# Fitting a minibinder to a CBS domain protein

The surface that the binder covered was mostly helical, with a short stretch of loop, and it mixed nonpolar side chains with charged ones. It belonged to a CBS domain-containing protein from the TACK group of archaea.

Target sequence: MKVEDYMTTEVVIVDEEKSVADIAVIMGRERIGSVIVASGGKPKGIFTERDLLTTFLKEGKSLAVAVKEYASTPLIVAPAGISIYEAAYIMADKHIRRLPLVEEEELVGIITARDLVEAYAK

The binder had 66 residues and three helices.

Starting sequence: MTVDEYIEEVRGMVEKKMKETGLGLNEAAEVLFKELKEKIKEGKPPKYLVLYLALWLYVEEENYNN

Folding the sequences together gives this model.
């Protein structure tokens, strides 16, 4: 089973200079839990709803700051042609729950720990 | 097993670890992550990899709701 059969292809990418406030609006509007953060059009990191809740809301930080200072980096990616078992191994090894997928250095999707457990459960 | 059954299994594992150690949920989960990671490194069956990921799902939901 390949990750490309289970991944989400509608990935939201934001520029690293975009404010956390703007990203919070995007997350609410698009009903998504993460965005990929890019520098010069290249994916560099990820920012999640959990980052928003823990780093900003719980600690009271200003949302008017650029996301680049708070996105998780480096972005760990994998080829879209890998198996669901290879993706699960990477998630476990790197202690991450979301794995962006690339083809020829282009981001083509993202697969989550939930996606993998659902695929395995079948 | 369904996803819910995997999540219920890891809930039981976390609760047992908390009883045995006196640790809180997040600390007990970290111990379990390490234990499961070691089984994965030993080449144990793919079930341990699925349990590792299910533990992530469980912990995320517990922390999100609290």
């Amino acid at each position: 089973m390949k990750v490309e059969d289970y991944m989400t292809t509608e990935v939201v990418i934001v520029d690293e200079e975009k404010s956390v406030a703007d990203i919070a609006v995007i997350m609410g509007r698009e009903r998504i839990g993460s965005v990929i953060v890019a520098s010069g059009g290249k994916p560099k990191g990820i920012f999640t709803e959990r980052d928003l809740l823990t780093t900003f809301l719980k600690e009271g930080k200003s949302l008017a700051v650029a996301v680049k200072e708070y996105a998780s980096t480096p972005l760990i990616v994998a080829p879209a042609g890998i198996s669901i078992y290879e993706a699960a191994y990477i998630m476990a090894d790197k202690h991450i729950r979301r794995l962006p997928l690339v083809e020829e250095e282009e981001l083509v999707g993202i697969i989550t720990a939930r996606d993998l457990v659902e695929a395995y459960a079948k | 097993m369904t996803v819910d059954e995997y999540i219920e299994e890891v809930r039981g594992m976390v609760e047992k670890k908390m009883k045995e150690t006196g640790l809180g949920l997040n600390e007990a989960a970290e111990v379990l992550f390490k234990e499961l990671k070691e089984k994965i490194k030993e080449g144990k069956p793919p079930k341990y990899l699925v349990l590792y990921l299910a533990l992530w799902l469980y912990v995320e939901e517990e922390n999100y709701n609290n």

Each design was made from the running best, initially the starting sequence, and compared with it. All structures and binding effects here came from computation, and none was measured.

## 1. Binder positions 3, 33 and 63

With valine 3 changed to isoleucine, phenylalanine 33 to leucine and asparagine 63 to leucine, the binder was predicted to bind less readily. The replacements enlarged a side chain in helix 1, removed an aromatic ring from helix 2 and removed an amide from helix 3. Neither this design nor the starting one could be placed reliably on the target, so no contacts explained the decline.

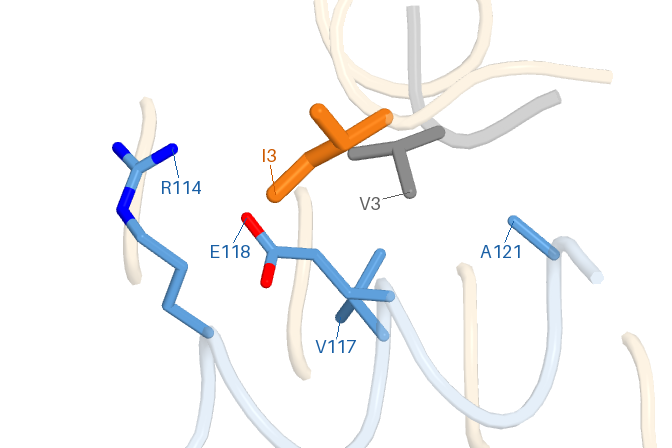
Valine 3 to isoleucine, with the old side chain in gray, the new one in orange and target Arg114, Val117, Glu118 and Ala121 in blue. These views use one predicted model apiece and draw its polar contacts as dashes; the discussion ignores those that don't recur across predictions.

## 2. Binder positions 37, 49 and 56

For the design combining lysine 37 to leucine, leucine 49 to valine and tryptophan 56 to tyrosine, predicted affinity declined. Helix 2 lost a positive charge, while two side chains in helix 3 shrank, one remaining aromatic. Without a dependable model of the complex, the cause stayed open.

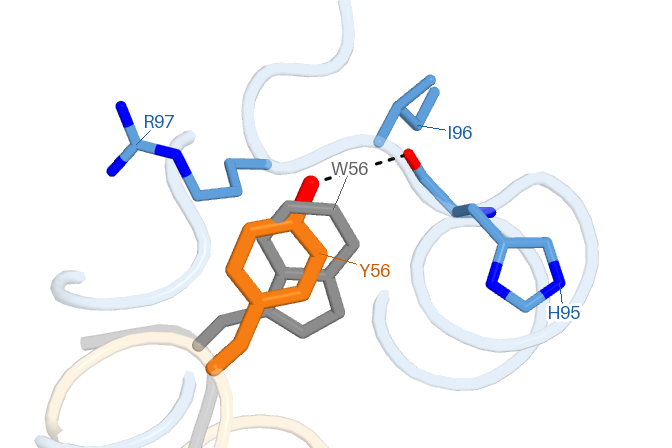
Tryptophan 56 to tyrosine, with target His95, Ile96 and Arg97.

## 3. Binder positions 33, 49 and 64

When phenylalanine 33 was changed to serine, leucine 49 to phenylalanine and tyrosine 64 to phenylalanine, recognition of the target was expected to deteriorate. Serine removed nonpolar bulk from helix 2, and helix 3 gained a ring and lost a hydroxyl. The binder's placement was uncertain, and no single replacement could be blamed.

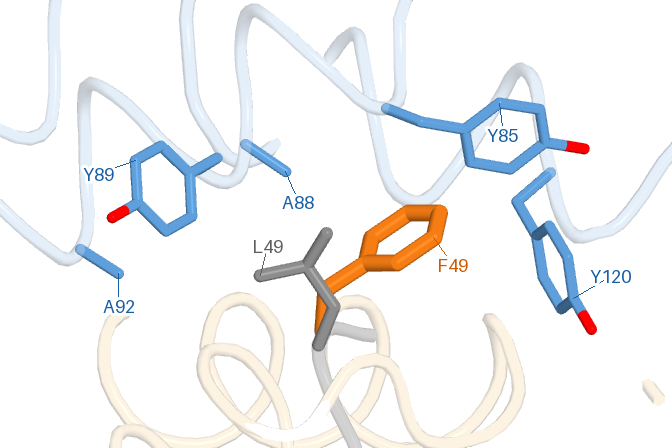
Leucine 49 to phenylalanine, with target Tyr85, Ala88, Tyr89, Ala92 and Tyr120.

## 4. Binder position 54

Modelled binding by the alanine 54 to aspartate design trailed that of the running best. There were no trustworthy contacts to compare. Aspartate is charged and favors helices much less than alanine does, so it may have unsettled helix 3.

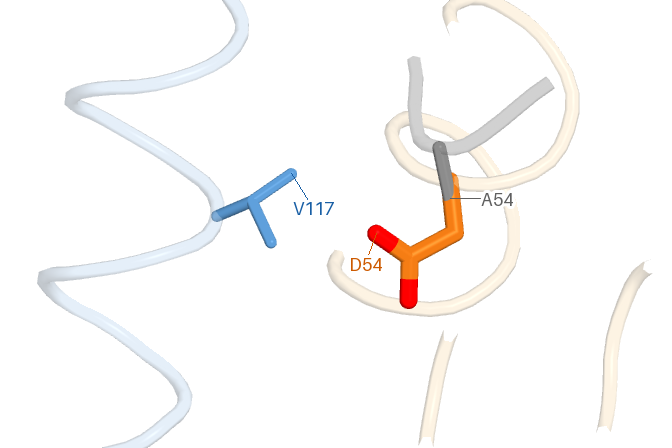
Alanine 54 to aspartate, with target Val117.

## 5. Binder positions 40, 57 and 61

Changing isoleucine 40 to lysine, leucine 57 to isoleucine and glutamate 61 to aspartate had essentially no effect on predicted binding. The first replacement added a charge to helix 2, and the other two were conservative changes in helix 3. A tie between two poorly placed binders said little about these positions, and the starting sequence was retained.

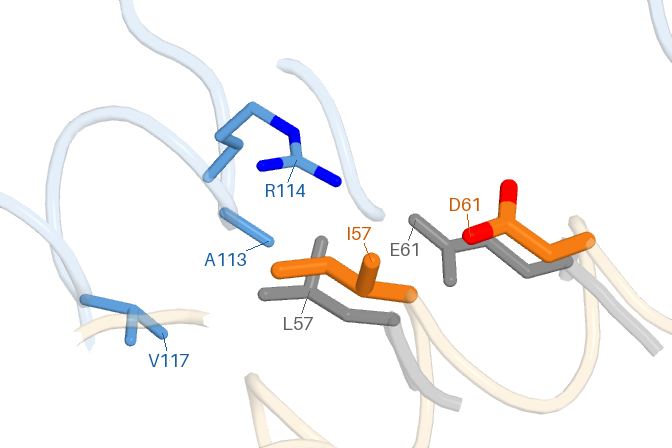
Leucine 57 to isoleucine and glutamate 61 to aspartate, with target Ala113, Arg114 and Val117.

## 6. Binder positions 46, 49 and 64

Carrying proline 46 to serine, leucine 49 to arginine and tyrosine 64 to valine, the binder was expected to engage the target less readily. The beginning of helix 3 became more polar, and its far end lost an aromatic ring. Losing nonpolar surface may have mattered, but no reliable contacts supported that inference.

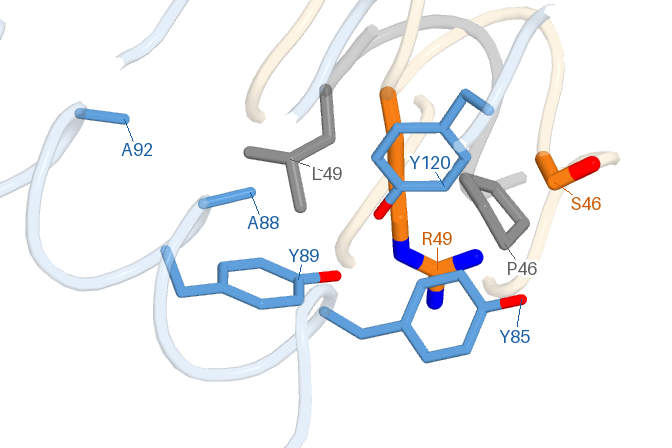
Leucine 49 to arginine and proline 46 to serine, with target Tyr85, Ala88, Tyr89, Ala92 and Tyr120.

## 7. Binder position 60

For the glutamate 60 to arginine design, computed affinity fell. This replacement reversed a charge on helix 3. The binding geometry was unresolved, although the result suggested that a long, positive side chain was unwelcome here.

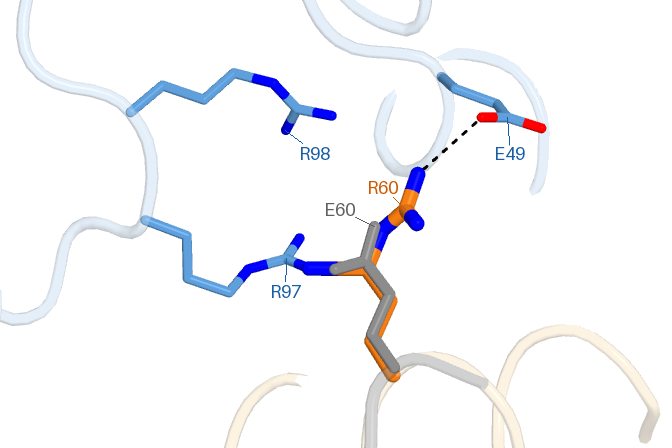
Glutamate 60 to arginine, with target Glu49, Arg97 and Arg98.

## 8. Binder position 53

Once the binder's leucine 53 was changed to tyrosine, predicted recognition worsened. Tyrosine put a larger, rigid side chain with a polar tip in the middle of helix 3. It may have been harder to accommodate, though neither design had a pose firm enough to show this.

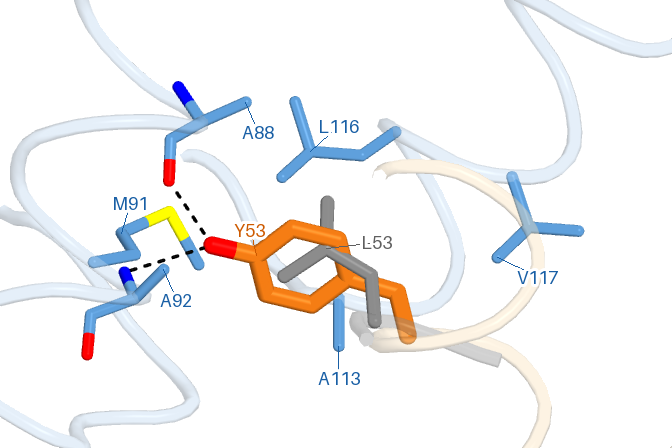
Leucine 53 to tyrosine, with target Ala88, Met91, Ala92, Ala113, Leu116 and Val117.

## 9. Binder positions 6, 30 and 64

With tyrosine 6 changed to histidine, glutamate 30 to arginine and tyrosine 64 to alanine, modelled binding fell short of the running best. Helices 1 and 3 each lost a tyrosine ring, and a charge flipped in helix 2. The complex was too uncertain to explain the result.

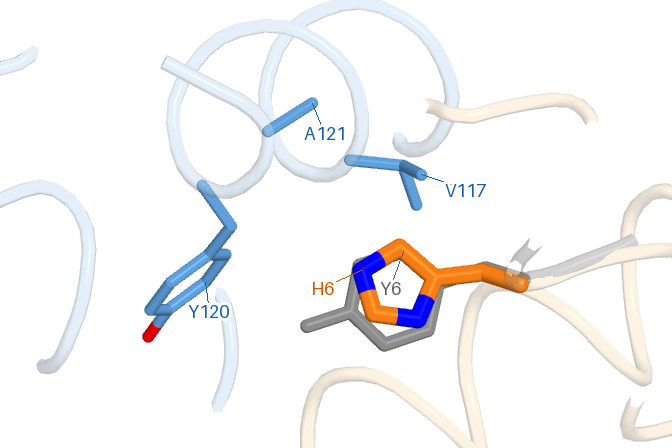
Tyrosine 6 to histidine, with target Val117, Tyr120 and Ala121.

## 10. Binder position 33

Phenylalanine 33 to glutamine weakened predicted binding. No contacts could be assigned, but this design isolated a helix 2 position where leucine and serine had already appeared in weaker designs. Together, these results suggested that the aromatic ring served either the fold or the interface.

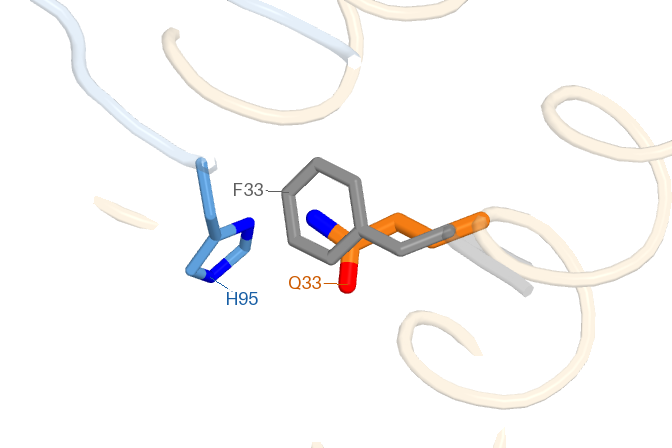
Phenylalanine 33 to glutamine, with target His95.

## 11. Binder position 56

With tryptophan 56 changed to methionine, the binder was predicted to bind far more readily. Whereas the tryptophan version had no dependable placement, this design took up a defined one, with Met56 of helix 3 resting against the target loop formed by His95, Ile96 and Arg97.

Methionine is nonpolar, slender and flexible, so it plausibly followed a contour that the broad, rigid indole could not. That reading also fitted design 2, where tyrosine kept a ring at this position, although other replacements accompanied it. The design became the running best, and Met56 was carried forward.

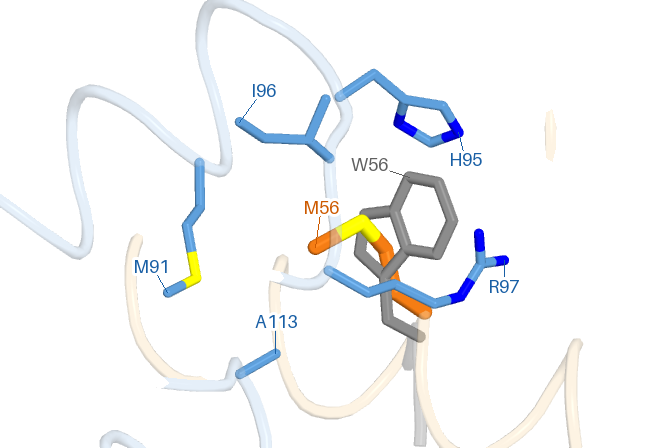
Tryptophan 56 to methionine, with target Met91, His95, Ile96, Arg97 and Ala113.

## 12. Binder positions 46, 60 and 63

For the design combining proline 46 to valine, glutamate 60 to aspartate and asparagine 63 to leucine, predicted affinity improved. At the start of helix 3, Pro46 had touched target Tyr85, and Val46 kept that contact while also reaching Tyr120. The binder's Glu60 had formed a salt bridge with target Arg97, whereas the shorter Asp60 paired with both Arg50 and Arg97.

Further along, Asn63 had only grazed target Arg50 and Lys58, but Leu63 settled against target Arg50, Leu53, Thr54 and Lys58. Leucine can suit such a site because arginine and lysine have nonpolar stems beneath their charged tips. The binder's Tyr64 also gained a contact with target Glu49. Any of the replacements could have contributed, and all three passed into the new running best.

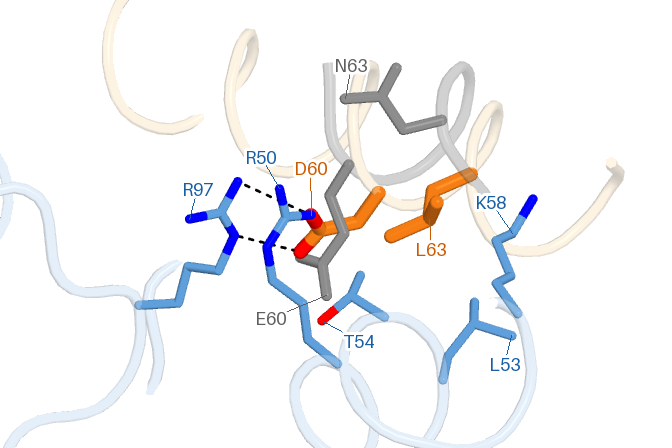
Asparagine 63 to leucine and glutamate 60 to aspartate, with target Arg50, Leu53, Thr54, Lys58 and Arg97.

## 13. Binder positions 40, 60 and 64

When isoleucine 40 was changed to tyrosine, aspartate 60 to serine and tyrosine 64 to leucine, recognition was expected to deteriorate. In helix 2, Tyr40 kept isoleucine's contact with target Tyr89 and added Ala92. However, neutral Ser60 lost both salt bridges, though it still touched target Arg97, and Leu64 retained target Leu53 but lost Glu49.

Other contacts shifted too. Binder Lys41 gained a salt bridge to target Asp93, and binder Leu53 traded target Ala113 for Ala92. Binder Leu57 and Leu63 parted from target Val117 and Leu53, respectively. The lost charge pairing and packing probably outweighed the gains, and the running best stood.

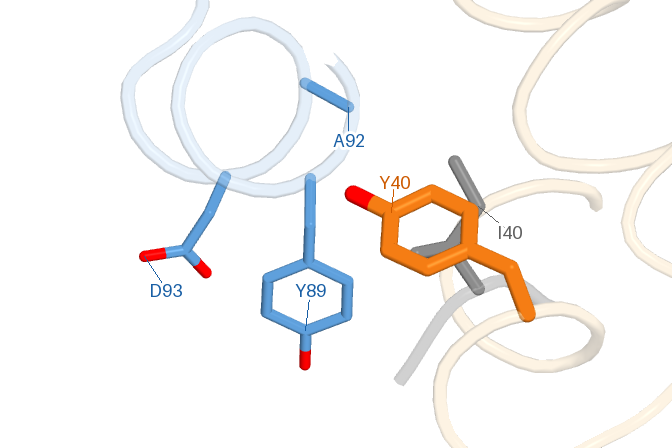
Isoleucine 40 to tyrosine, with target Tyr89, Ala92 and Asp93.

## 14. Binder position 52

Computed binding by the tyrosine 52 to glutamate design trailed far behind that of the running best. From helix 3, Tyr52 had lain against target Ala92 and His95, forming hydrogen bonds with His95 and the backbone of Ala92. Glu52 kept only the packing against Ala92. Binder Met56 also lost touch with target Ile96, although binder Leu53 gained Ala92.

Because this replacement stood alone, the large loss could be traced to it. The site apparently favored tyrosine's combination of a flat ring and a hydroxyl that can donate a hydrogen bond, neither of which a carboxylate supplies.

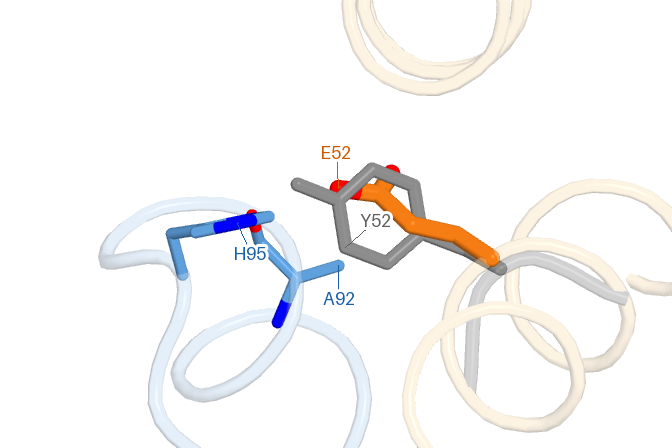
Tyrosine 52 to glutamate, with target Ala92 and His95.

## 15. Binder positions 60, 61 and 63

Changing aspartate 60 to glutamate, glutamate 61 to glutamine and leucine 63 to isoleucine weakened modelled binding. Glu60 kept the salt bridge to target Arg97 but lost the one to Arg50. Glu61 had paired with target Arg114, which neutral Gln61 merely brushed. Ile63 still lay against target Arg50, Leu53 and Thr54, while a backbone hydrogen bond replaced the packing against Lys58. Poorer charge pairing along helix 3 was a likely cause, though the replacements were not tested separately.

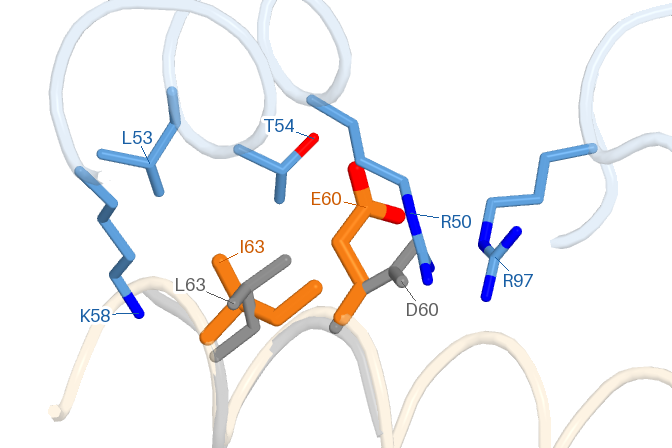
Leucine 63 to isoleucine and aspartate 60 to glutamate, with target Arg50, Leu53, Thr54, Lys58 and Arg97.

## 16. Binder positions 7, 53 and 56

Carrying isoleucine 7 to tryptophan, leucine 53 to tryptophan and methionine 56 to glycine, the binder was predicted to bind far less readily, and it could no longer be placed with confidence. Ile7 in helix 1 had only skimmed target Arg114. Binder Leu53, however, had nestled against target Ala88, Ala113 and Leu116, and Met56 had covered the target loop from His95 to Arg97.

Trp53 may have overfilled its site, while glycine removed the side chain at position 56 and may have loosened helix 3. The contributions of the three replacements could not be separated.

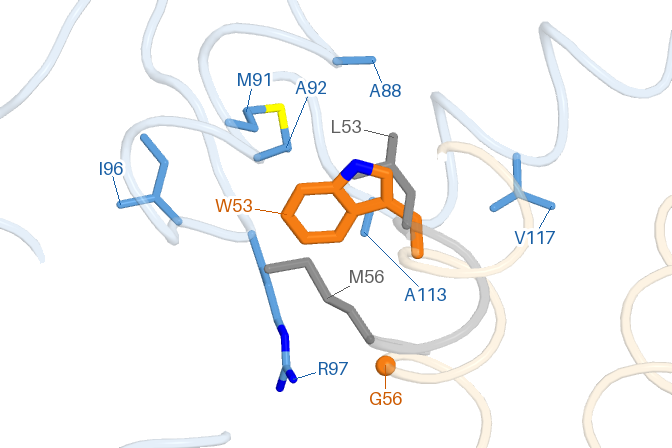
Leucine 53 to tryptophan and methionine 56 to glycine, with target Ala88, Met91, Ala92, Ile96, Arg97, Ala113 and Val117.

## What the predictions favored

Design 12 was the best overall, with a confidently modelled interface and far better predicted binding than the start. It carried proline 46 to valine, tryptophan 56 to methionine, glutamate 60 to aspartate and asparagine 63 to leucine.

Final sequence: MTVDEYIEEVRGMVEKKMKETGLGLNEAAEVLFKELKEKIKEGKPVKYLVLYLALMLYVDEELYNN

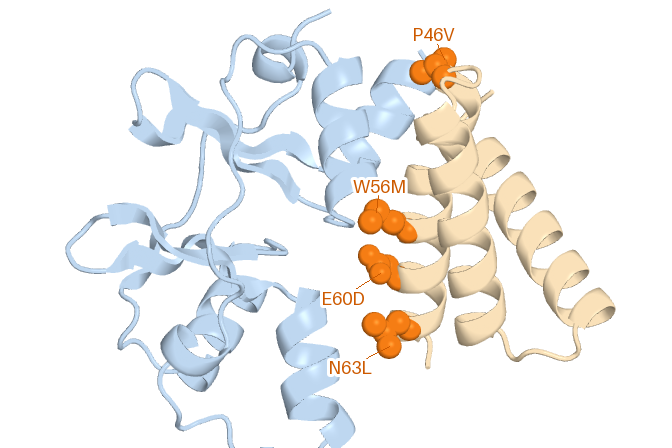
The final complex, with the target in pale blue, the binder in pale orange and the side chains that differ from the start as orange spheres.

The predictions favored an interface carried by helix 3, with moderately sized nonpolar side chains along its face. Binder Val46, Leu49 and Val50 together met target Tyr85, Tyr89 and Tyr120, while binder Leu53 and Leu57 covered the patch around target Ala113. The strongest evidence from single replacements supported flexible methionine at position 56 and tyrosine at 52, both beside the target's loop.

Around this core, the models preferred acids facing the target's arginines, with Asp60 for Arg50 and Arg97, and Glu61 for Arg114. Binder Leu63 and Tyr64 extended the packing to target Leu53. These preferences rested mostly on combined replacements. From the other helices, binder Val3 and Tyr6 met target Val117, Phe33 met target His95, Lys37 met target Asp93 and Ile40 met target Tyr89.

The predictions argued against large rings at binder positions 53 and 56, against polar substitutes for the rings at 33 and 52, and against aspartate at 54 or arginine at 60. Less directly, they also discouraged stripping the side chain from position 56 or neutralizing the acids at 60 and 61.